The target is a GntR-family transcriptional regulator from Halalkalibacterium halodurans.

Target sequence: MTDTFHSSEPIYLQLAERVKRQIVRGELRLGEKLPSVRDMGIEANVNPNTVQRTYRELEGLKIVESKRGQGTFVTEDEQVLQAIREQMKETEISHFVQGMREMGYSDNEIQAGLESYLTEKGASEQ

Starting antibody Fv, with the heavy chain (HC) and light chain (LC) each numbered sequentially: VH: EVQLQQSGAELVRAGSSVKMSCKASGYTFTVAFMNWVKQRPGQGLEWIGYIFPGVSLAKYNEKFKGKTTLTVDKSSSTAYMQLRSLTSEDSAVYFCARSFFNLLGQAMDYWGQGTTLTVSS VL: DISMTQGTSSLSARLGDRVTISCRASQDIRDAVNWYQQKPDGTVSLLIYYADNLHSGVPSRFSGSGSGTDYSLTISTLEQEDIATYFCQQSKSTPYTFGGGTKLEIK

Predicted starting complex, target first:
């Protein structure tokens, strides 16, 4: 159960993060049905109660909707999808900048380094 | 440290328009929803809608769609609400309130102080 | 639209009393209820989110409970600073809607 998850964080929160990433990557589309509790438990190697808690967490964040007798579906609300994308982007940028500052780089050095990287590598992947 | 500073009280004539502001500080403006809420004297609270400043995408309570326009200025971290064709029914206190994506229930965790609008005939 | 009903619009209690404020949704909202306090000066703040989660900085005498359509806010030991109007709000679906409010006074 824990061999694919970090021991320092609750498994249901780690699984919720994986589902959010699938939505951002387009692997799960707006309105799409998530795997059943059982199927997700098999796929992620976690017990059904952990999956249920994961889906409940996502529902509370308005990322999915539970439809009685039909299962759990990704929200159809485009605002929520955009919020997920922007929040994840902000989190990655914040983590990156904080790490660079801790190494002693100035904001000007960070900006210059990013510009150089994106010119050479990011543009070629577009 | 999160602060929502709303513009001052407005006294306007019926039939006109008004635009009020909500300046945000202490957090990243573009990654949280900005809600607007109406409170008439002696009445409860009504949700007008929200806007997601990251992409300027608004969602409205149907009751307010023809009455209101929500906009943002990302460079100044300021949200705006315009009310048009004002009547006495629009006399109220209007709040802006932030809600974060990662807070369960998308609860409005910080509120501005409110802007009082008085519509005179 | 989901309507929210607070059956008591005004409530008086003594300092130290246990106070419970009720809120009923017109349909199952699956714990998607938030509770707000509005002080007499008009200041609004979040108390409880998603039925029973205490917001940061809110005193532990506040708690939320309920499920389905029936939800409650409880103040375990009423204090003077708790004079306010309390609103429930559903976030199950837009438009978000509020209860009519319960004005709490100390007698």
């Amino acid at each position: 159960m824990t061999d694919t998850f970090h021991s320092s964080e609750p498994i249901y929160l780690q699984l919720a993060e994986r589902v959010k990433r699938q939505i951002v990557r387009g692997e799960l589309r707006l309105g799409e049905k998530l795997p059943s509790v059982r199927d997700m438990g098999i796929e992620a190697n976690v017990n059904p109660n952990t999956v249920q808690r994961t889906y409940r967490e996502l529902e509370g964040l308005k990322i999915v909707e539970s439809k009685r007798g039909q299962g759990t579906f990704v929200t159809e609300d485009e605002q929520v999808l955009q919020a997920i994308r922007e929040q994840m982007k902000e989190t990655e940028i914040s983590h990156f900048v904080q790490g660079m500052r801790e190494m002693g780089y100035s904001d000007n050095e960070i900006q210059a380094g990013l510009e150089s990287y994106l010119t050479e590598k990011g543009a070629s992947e577009q | 440290e999160v602060q929502l500073q709303q513009s001052g009280a407005e006294l306007v004539r019926a039939g006109s328009s008004v635009k009020m502001s909500c300046k945000a500080s202490g957090y990243t403006f573009t990654v949280a929803f900005m809600n607007w809420v109406k409170q008439r004297p002696g009445q409860g609270l009504e949700w007008i809608g929200y806007i997601f400043p990251g992409v300027s995408l608004a969602k409205y309570n149907e009751k307010f769609k023809g009455k209101t326009t929500l906009t943002v200025d990302k460079s100044s971290s300021t949200a705006y609400m315009q009310l048009r064709s004002l009547t006495s029914e629009d006399s109220a206190v209007y709040f802006c309130a932030r809600s974060f994506f990662n807070l369960l229930g998308q609860a409005m965790d910080y509120w501005g102080q409110g802007t009082t609008l008085t519509v005179s005939s | 639209d989901i309507s929210m009903t607070q059956g008591t619009s005004s409530l008086s209690a003594r300092l130290g009393d246990r106070v419970t404020i009720s809120c009923r949704a017109s349909q199952d909202i699956r714990d998607a209820v938030n509770w707000y306090q509005q002080k007499p000066d008009g200041t609004v703040s979040l108390l409880i989110y998603y039925a029973d989660n205490l917001h940061s900085g809110v005193p532990s005498r506040f708690s939320g409970s309920g499920s389905g359509t029936d939800y409650s806010l409880t103040i375990s030991t009423l204090e003077q600073e708790d004079i306010a109007t309390y609103f429930c709000q559903q976030s199950k679906s837009t438009p978000y809607t509020f209860g009519g409010g319960t004005k709490l006074e100390i007698k």

Every structure and binding outcome here is a prediction from a modeled interface, not a measurement.

The predicted outcome of HC N102Q+L103P+L104E is a far less stable complex than the starting design forms. All three positions are in CDR-H3, where HC L104 packs against G60 and L61 on a target helix, while HC N102 and L103 only graze the surface. The mutant has no reliable pose, so its contacts can't be read. A charge in place of the packing leucine is a plausible problem, but so is a proline restricting the loop. The starting design remains the baseline.

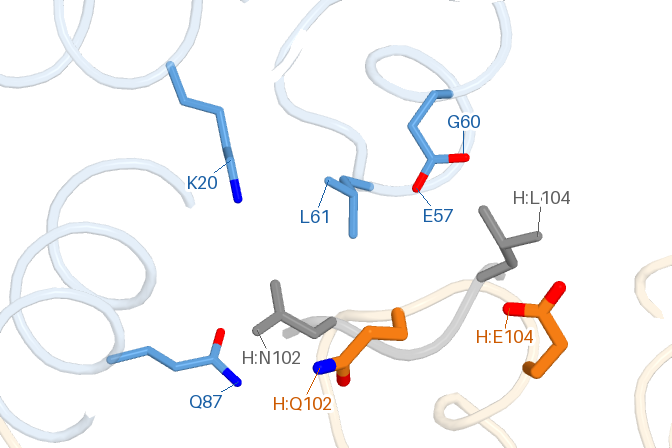
HC N102Q and L104E near target K20, E57, G60, L61 and Q87, with old side chains in gray, new ones in orange and target residues in blue. Only one of the repeated predictions is pictured each time, with dashes for its possible hydrogen bonds; only those that persist from model to model count as bonds in the text.

Per the model, HC T28R+Q106E with LC R30N probably lowers affinity sharply. In the baseline, HC T28 in CDR-H1 hydrogen-bonds to target E90, HC Q106 in CDR-H3 rests against target K62, and LC R30 in CDR-L1 forms a salt bridge with target E59. Arginine near E90 and glutamate near K62 look complementary on paper, yet the model can't place this mutant with confidence. Losing the E59 bridge may contribute, though the three effects can't be separated.

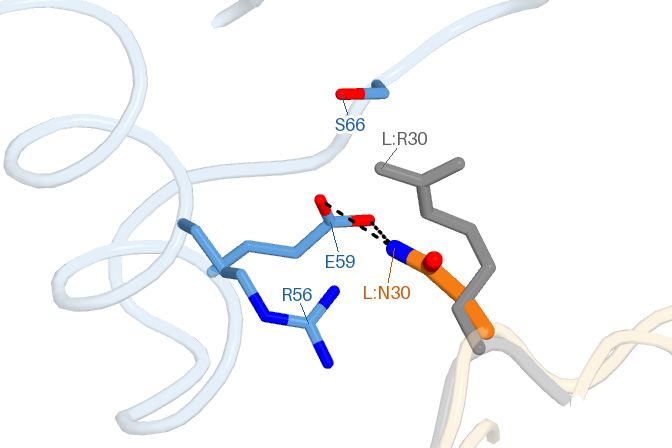
LC R30N with target R56, E59 and S66.

Provided HC Q106W is present, the binder's hold on the target is expected to tighten. The glutamine packs only against target K62. Tryptophan keeps that contact, adds packing against target L61 and V80, and hydrogen-bonds to the L61 backbone. An indole seems well suited here, since its broad ring can cover nonpolar side chains while its NH can donate to a carbonyl. This mutant becomes the baseline.

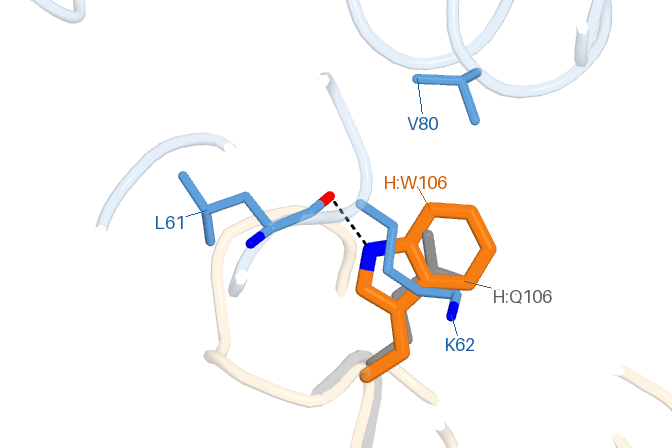
HC Q106W with target L61, K62 and V80.

Relative to that baseline, HC G105Q greatly weakens the predicted association. This CDR-H3 glycine makes a backbone-to-backbone hydrogen bond with target G60. Glutamine packs against target G60 and L61, but the hydrogen bond disappears and neighboring HC L104 loses its hold on those same residues. The likely explanation is that the two backbones sit too close to admit a long side chain without the loop shifting.

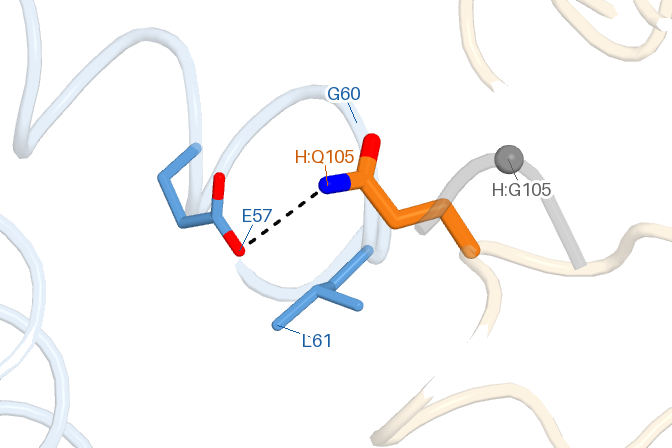
HC G105Q with target E57, G60 and L61, the old binder laid onto the new pose.

Here HC L104I with LC R30I lowers predicted binding by a wide margin. HC I104 still meets target G60 but no longer packs on L61, perhaps because it branches closer to the backbone. LC I30 can't form the salt bridge and only brushes target E59 and S66. LC Y50 gains packing on target R56, but HC V31, F52 and N102 lose theirs on target E86, Q82 and Q87, respectively, suggesting that the disturbance spreads across the interface.

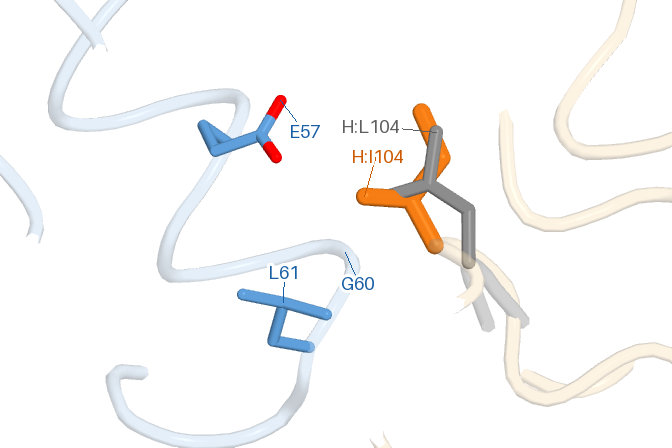
HC L104I with target E57, G60 and L61.

For LC R30Y alone, the computed outcome is a less stable complex. Arginine both packs against target E59 and pairs with its charge, whereas tyrosine makes only glancing contact with target E59 and R68. The substitution does remove a positive charge from beside target R56, and LC Y50 again packs on that residue. Apparently neither makes up for the lost E59 interaction.

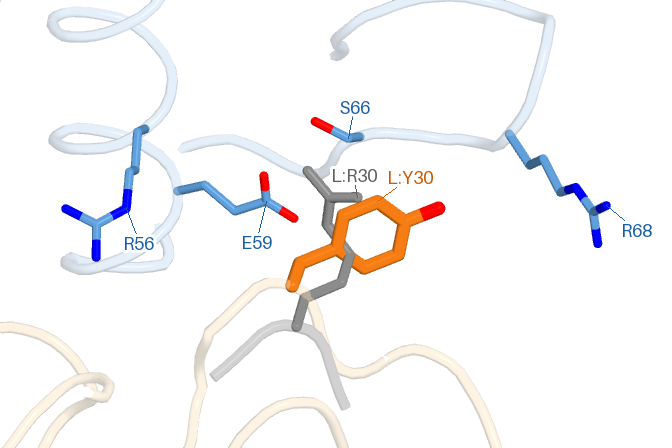
LC R30Y with target R56, E59, S66 and R68.

According to the model, HC F52W+G105Q with LC Y96L probably cuts affinity severely. In the baseline, HC F52 in CDR-H2 lies along target Q82, A83 and E86 on one helix, and LC Y96 in CDR-L3 packs against target K62. No dependable pose emerges for the mutant. Since HC G105Q is already very damaging alone, this says little about the other two substitutions.

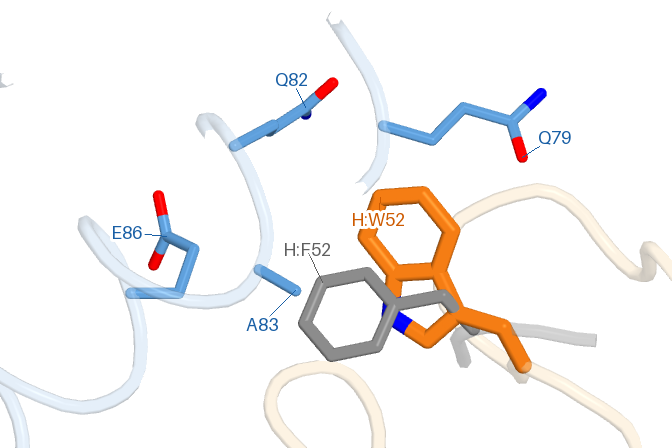
HC F52W with target Q79, Q82, A83 and E86.

With HC L104M in place, the binder's hold is predicted to loosen. Methionine keeps the contact with target G60 but drops the one with L61, just as isoleucine does, and HC N102 again comes off target Q87. Because this is a single substitution, it suggests that hydrophobicity alone isn't enough and that leucine's forked tip is a better fit against target L61.

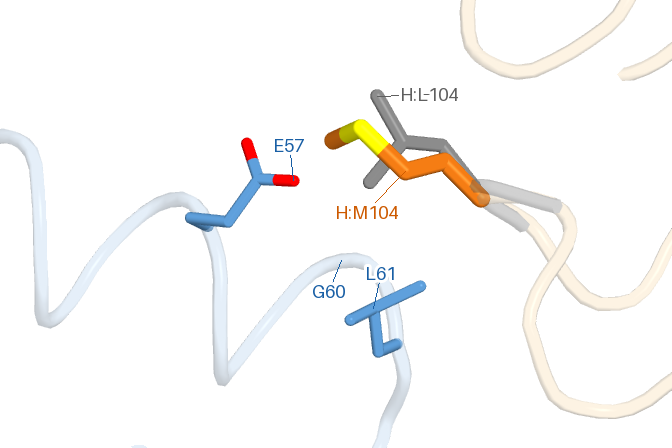
HC L104M with target E57, G60 and L61.

Compared with the baseline, HC G105T weakens the modeled association drastically. The pose is too uncertain to show what happens to the backbone hydrogen bond with target G60. Threonine is shorter than glutamine but branches right beside the backbone, so crowding is again a reasonable guess.

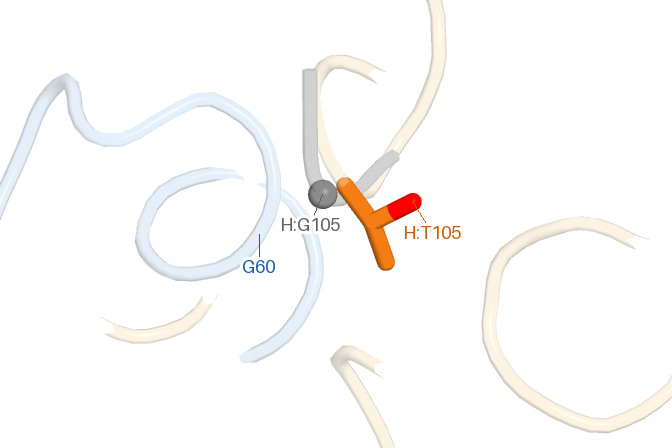
HC G105T with target G60.

Here HC F100T with LC R30G+D31N lowers predicted binding. HC position 100 in CDR-H3 has no consistent target contact with either side chain. The visible change is in CDR-L1, where LC R30 pairs with target E59 and LC D31 with target R56, matching opposite charges one helical turn apart. Neither replacement stays in touch with the target. Losing both salt bridges probably explains the drop, though an indirect effect of HC F100T remains possible.

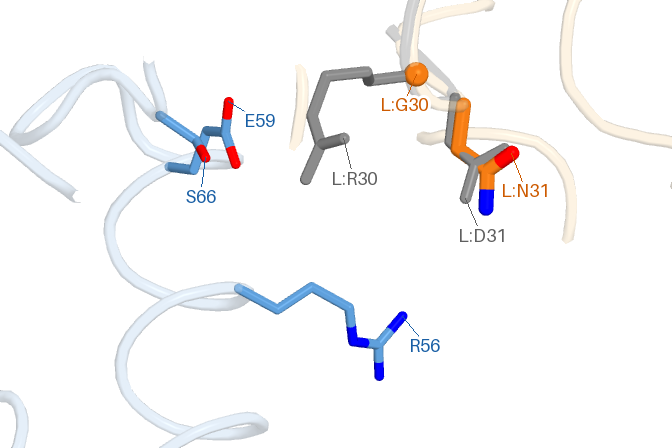
LC R30G and D31N with target R56, E59 and S66.

The modeled outcome of HC F52R+F101S with LC S91L is a heavily destabilized complex. In the baseline, HC F101 in CDR-H3 covers a nonpolar patch of target I63, V80, A83 and I84, HC F52 packs nearby, and LC S91 in CDR-L3 hydrogen-bonds through its backbone to target K62. Making both phenylalanines polar could remove much of the hydrophobic contact, but there is no trustworthy pose to check that against.

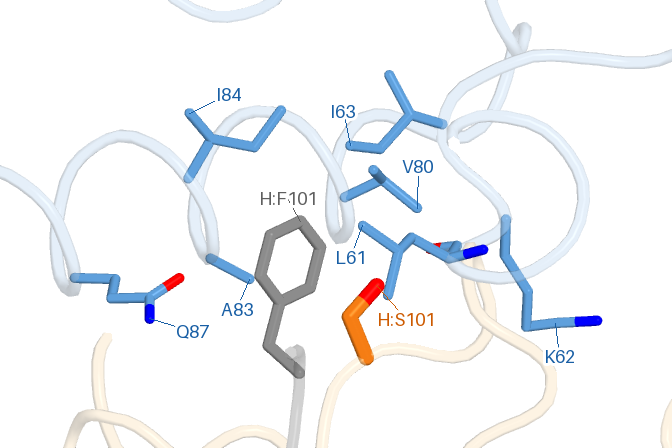
HC F101S with target L61, K62, I63, V80, A83, I84 and Q87, the mutant laid onto the baseline's pose.

Per the model, HC F101P with LC A32F probably boosts affinity. Proline retains only target A83 from the patch the phenylalanine covers, and HC F52 loses target Q82. Meanwhile LC position 32 in CDR-L1 goes from no lasting contact to packing against target E59, G60 and K62. Glycine's lack of a side chain plausibly lets the ring lie close against the end of that helix. Proline might also stiffen CDR-H3, and neither substitution is tested alone. Both carry forward into the new baseline.

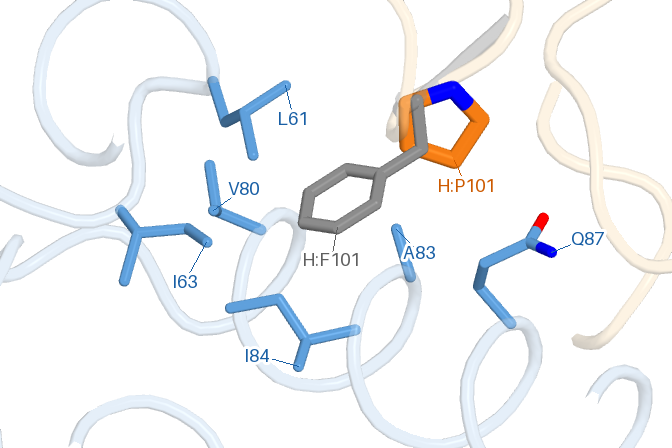
HC F101P with target L61, I63, V80, A83, I84 and Q87.

Provided HC L57I+A58I+F100N are present together, the predicted hold tightens. In CDR-H2, HC I57 keeps leucine's packing on target Q79 and adds A83. HC position 58 has no stable contact before or after, and HC position 100 only skims target Q87 either way. Elsewhere, HC P101 now packs on target Q87 and LC Y50 in CDR-L2 hydrogen-bonds to the backbone of target R56 and G60, while HC K59 loses its salt bridge to target D77. That looks like a small reseating of the Fv, which can't be credited to any one substitution. All three join the baseline.

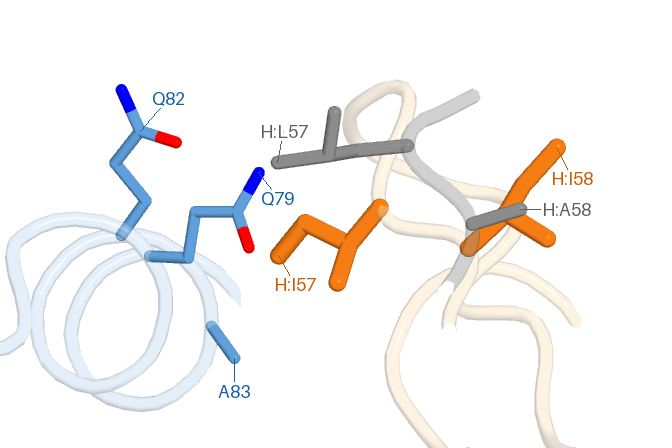
HC L57I and A58I with target Q79, Q82 and A83.

Against the updated baseline, HC F52I with LC R30K+F32W markedly weakens the computed association. HC I52 keeps target A83 but loses E86. LC R30 bridges to target E59 and hydrogen-bonds to S66, whereas lysine turns to target E65 and the S66 backbone, so keeping the charge doesn't keep the partner. LC W32 holds target E59 and K62 but loses G60. CDR-H1 shifts too: HC T28 moves from target E90 to S94, HC T30 takes up E90, and HC V31 leaves target E86. Each swap looks conservative, but together they seem to spoil the fit.

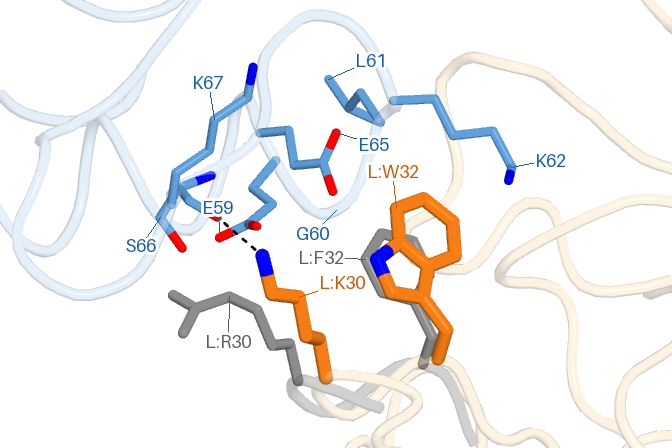
LC F32W and R30K with target E59, G60, L61, K62, E65, S66 and K67.

Here HC L103N+L104E with LC Y96D lowers expected binding. HC L104 packs on target E57, G60 and L61 in the baseline. Glutamate keeps only E57, putting two negative charges together, which is the likeliest cost. HC position 103 stays marginal, and LC D96 gives up the tyrosine's faint contact with target K62. HC N102 gains a hydrogen bond to target K20, but HC P101 and W106 stop packing on target Q87 and L61, respectively.

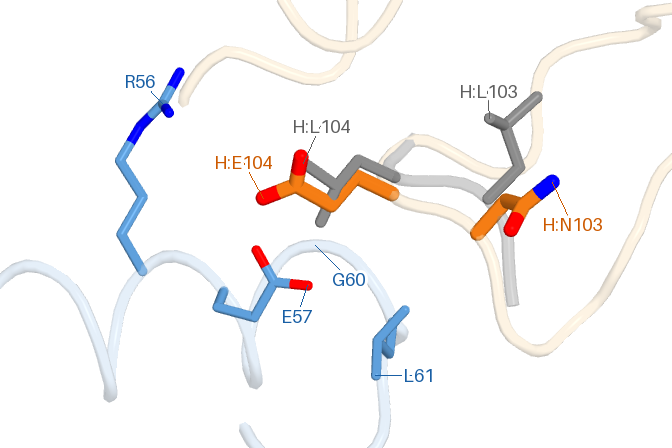
HC L104E and L103N with target R56, E57, G60 and L61.

The predicted outcome of HC A32S+N102L+G105A is a complex about as stable as before. HC S32 in CDR-H1 now brushes target Q87, HC L102 adds target M88 to the existing Q87 packing, and HC V31 and N100 gain hydrogen bonds to Q87. On the other side, HC W106 loses its packing on target L61, so gains and losses may cancel. Notably, HC A105 preserves the backbone hydrogen bond to target G60, suggesting that a methyl group fits there. The baseline stays as it is.

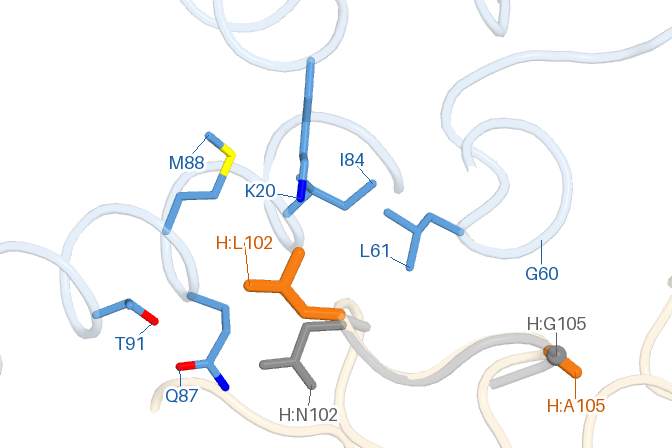
HC N102L and G105A with target K20, G60, L61, I84, Q87, M88 and T91.

The best design overall carries HC L57I+A58I+F100N+F101P+Q106W and LC A32F. It has a confidently modeled interface and is predicted to bind far better than the starting Fv.

Final sequence: VH: EVQLQQSGAELVRAGSSVKMSCKASGYTFTVAFMNWVKQRPGQGLEWIGYIFPGVSIIKYNEKFKGKTTLTVDKSSSTAYMQLRSLTSEDSAVYFCARSNPNLLGWAMDYWGQGTTLTVSS VL: DISMTQGTSSLSARLGDRVTISCRASQDIRDFVNWYQQKPDGTVSLLIYYADNLHSGVPSRFSGSGSGTDYSLTISTLEQEDIATYFCQQSKSTPYTFGGGTKLEIK

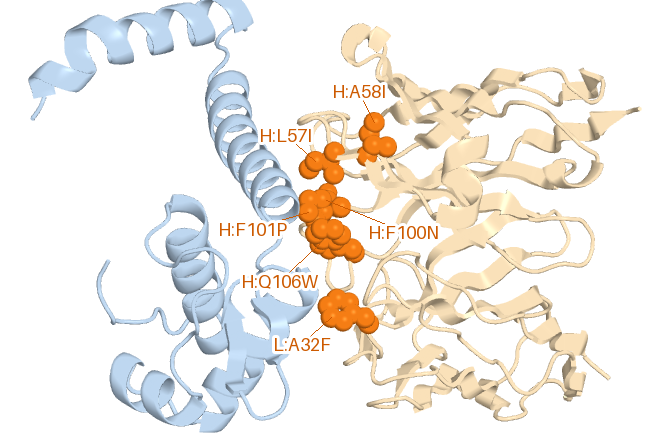
The whole final complex, with the target in pale blue, the binder in pale orange and side chains that differ from the start as orange spheres.

For this target, the predictions favor a close fit around its E59 to K62 stretch. That means leucine at HC 104, a very small residue at HC 105 to keep the backbone bond to target G60, and tryptophan at HC 106 to reach target L61, K62 and V80. Phenylalanine at LC 32 covers the same stretch, although its support comes only from a paired substitution. Beside it, the model favors LC R30 facing target E59, and keeps LC D31 and Y50 against target R56.

Along the target's Q79 to E90 helix, the favored design uses nonpolar packing from HC V31, F33, F52, I57 and P101, plus a hydrogen bond from HC T28 to target E90. A large aromatic at HC 101 appears dispensable, at least alongside LC F32. The predictions argue against long or branched side chains at HC 105, replacing the leucine at HC 104 (particularly with an acid next to target E57), and giving up the CDR-L1 salt bridges.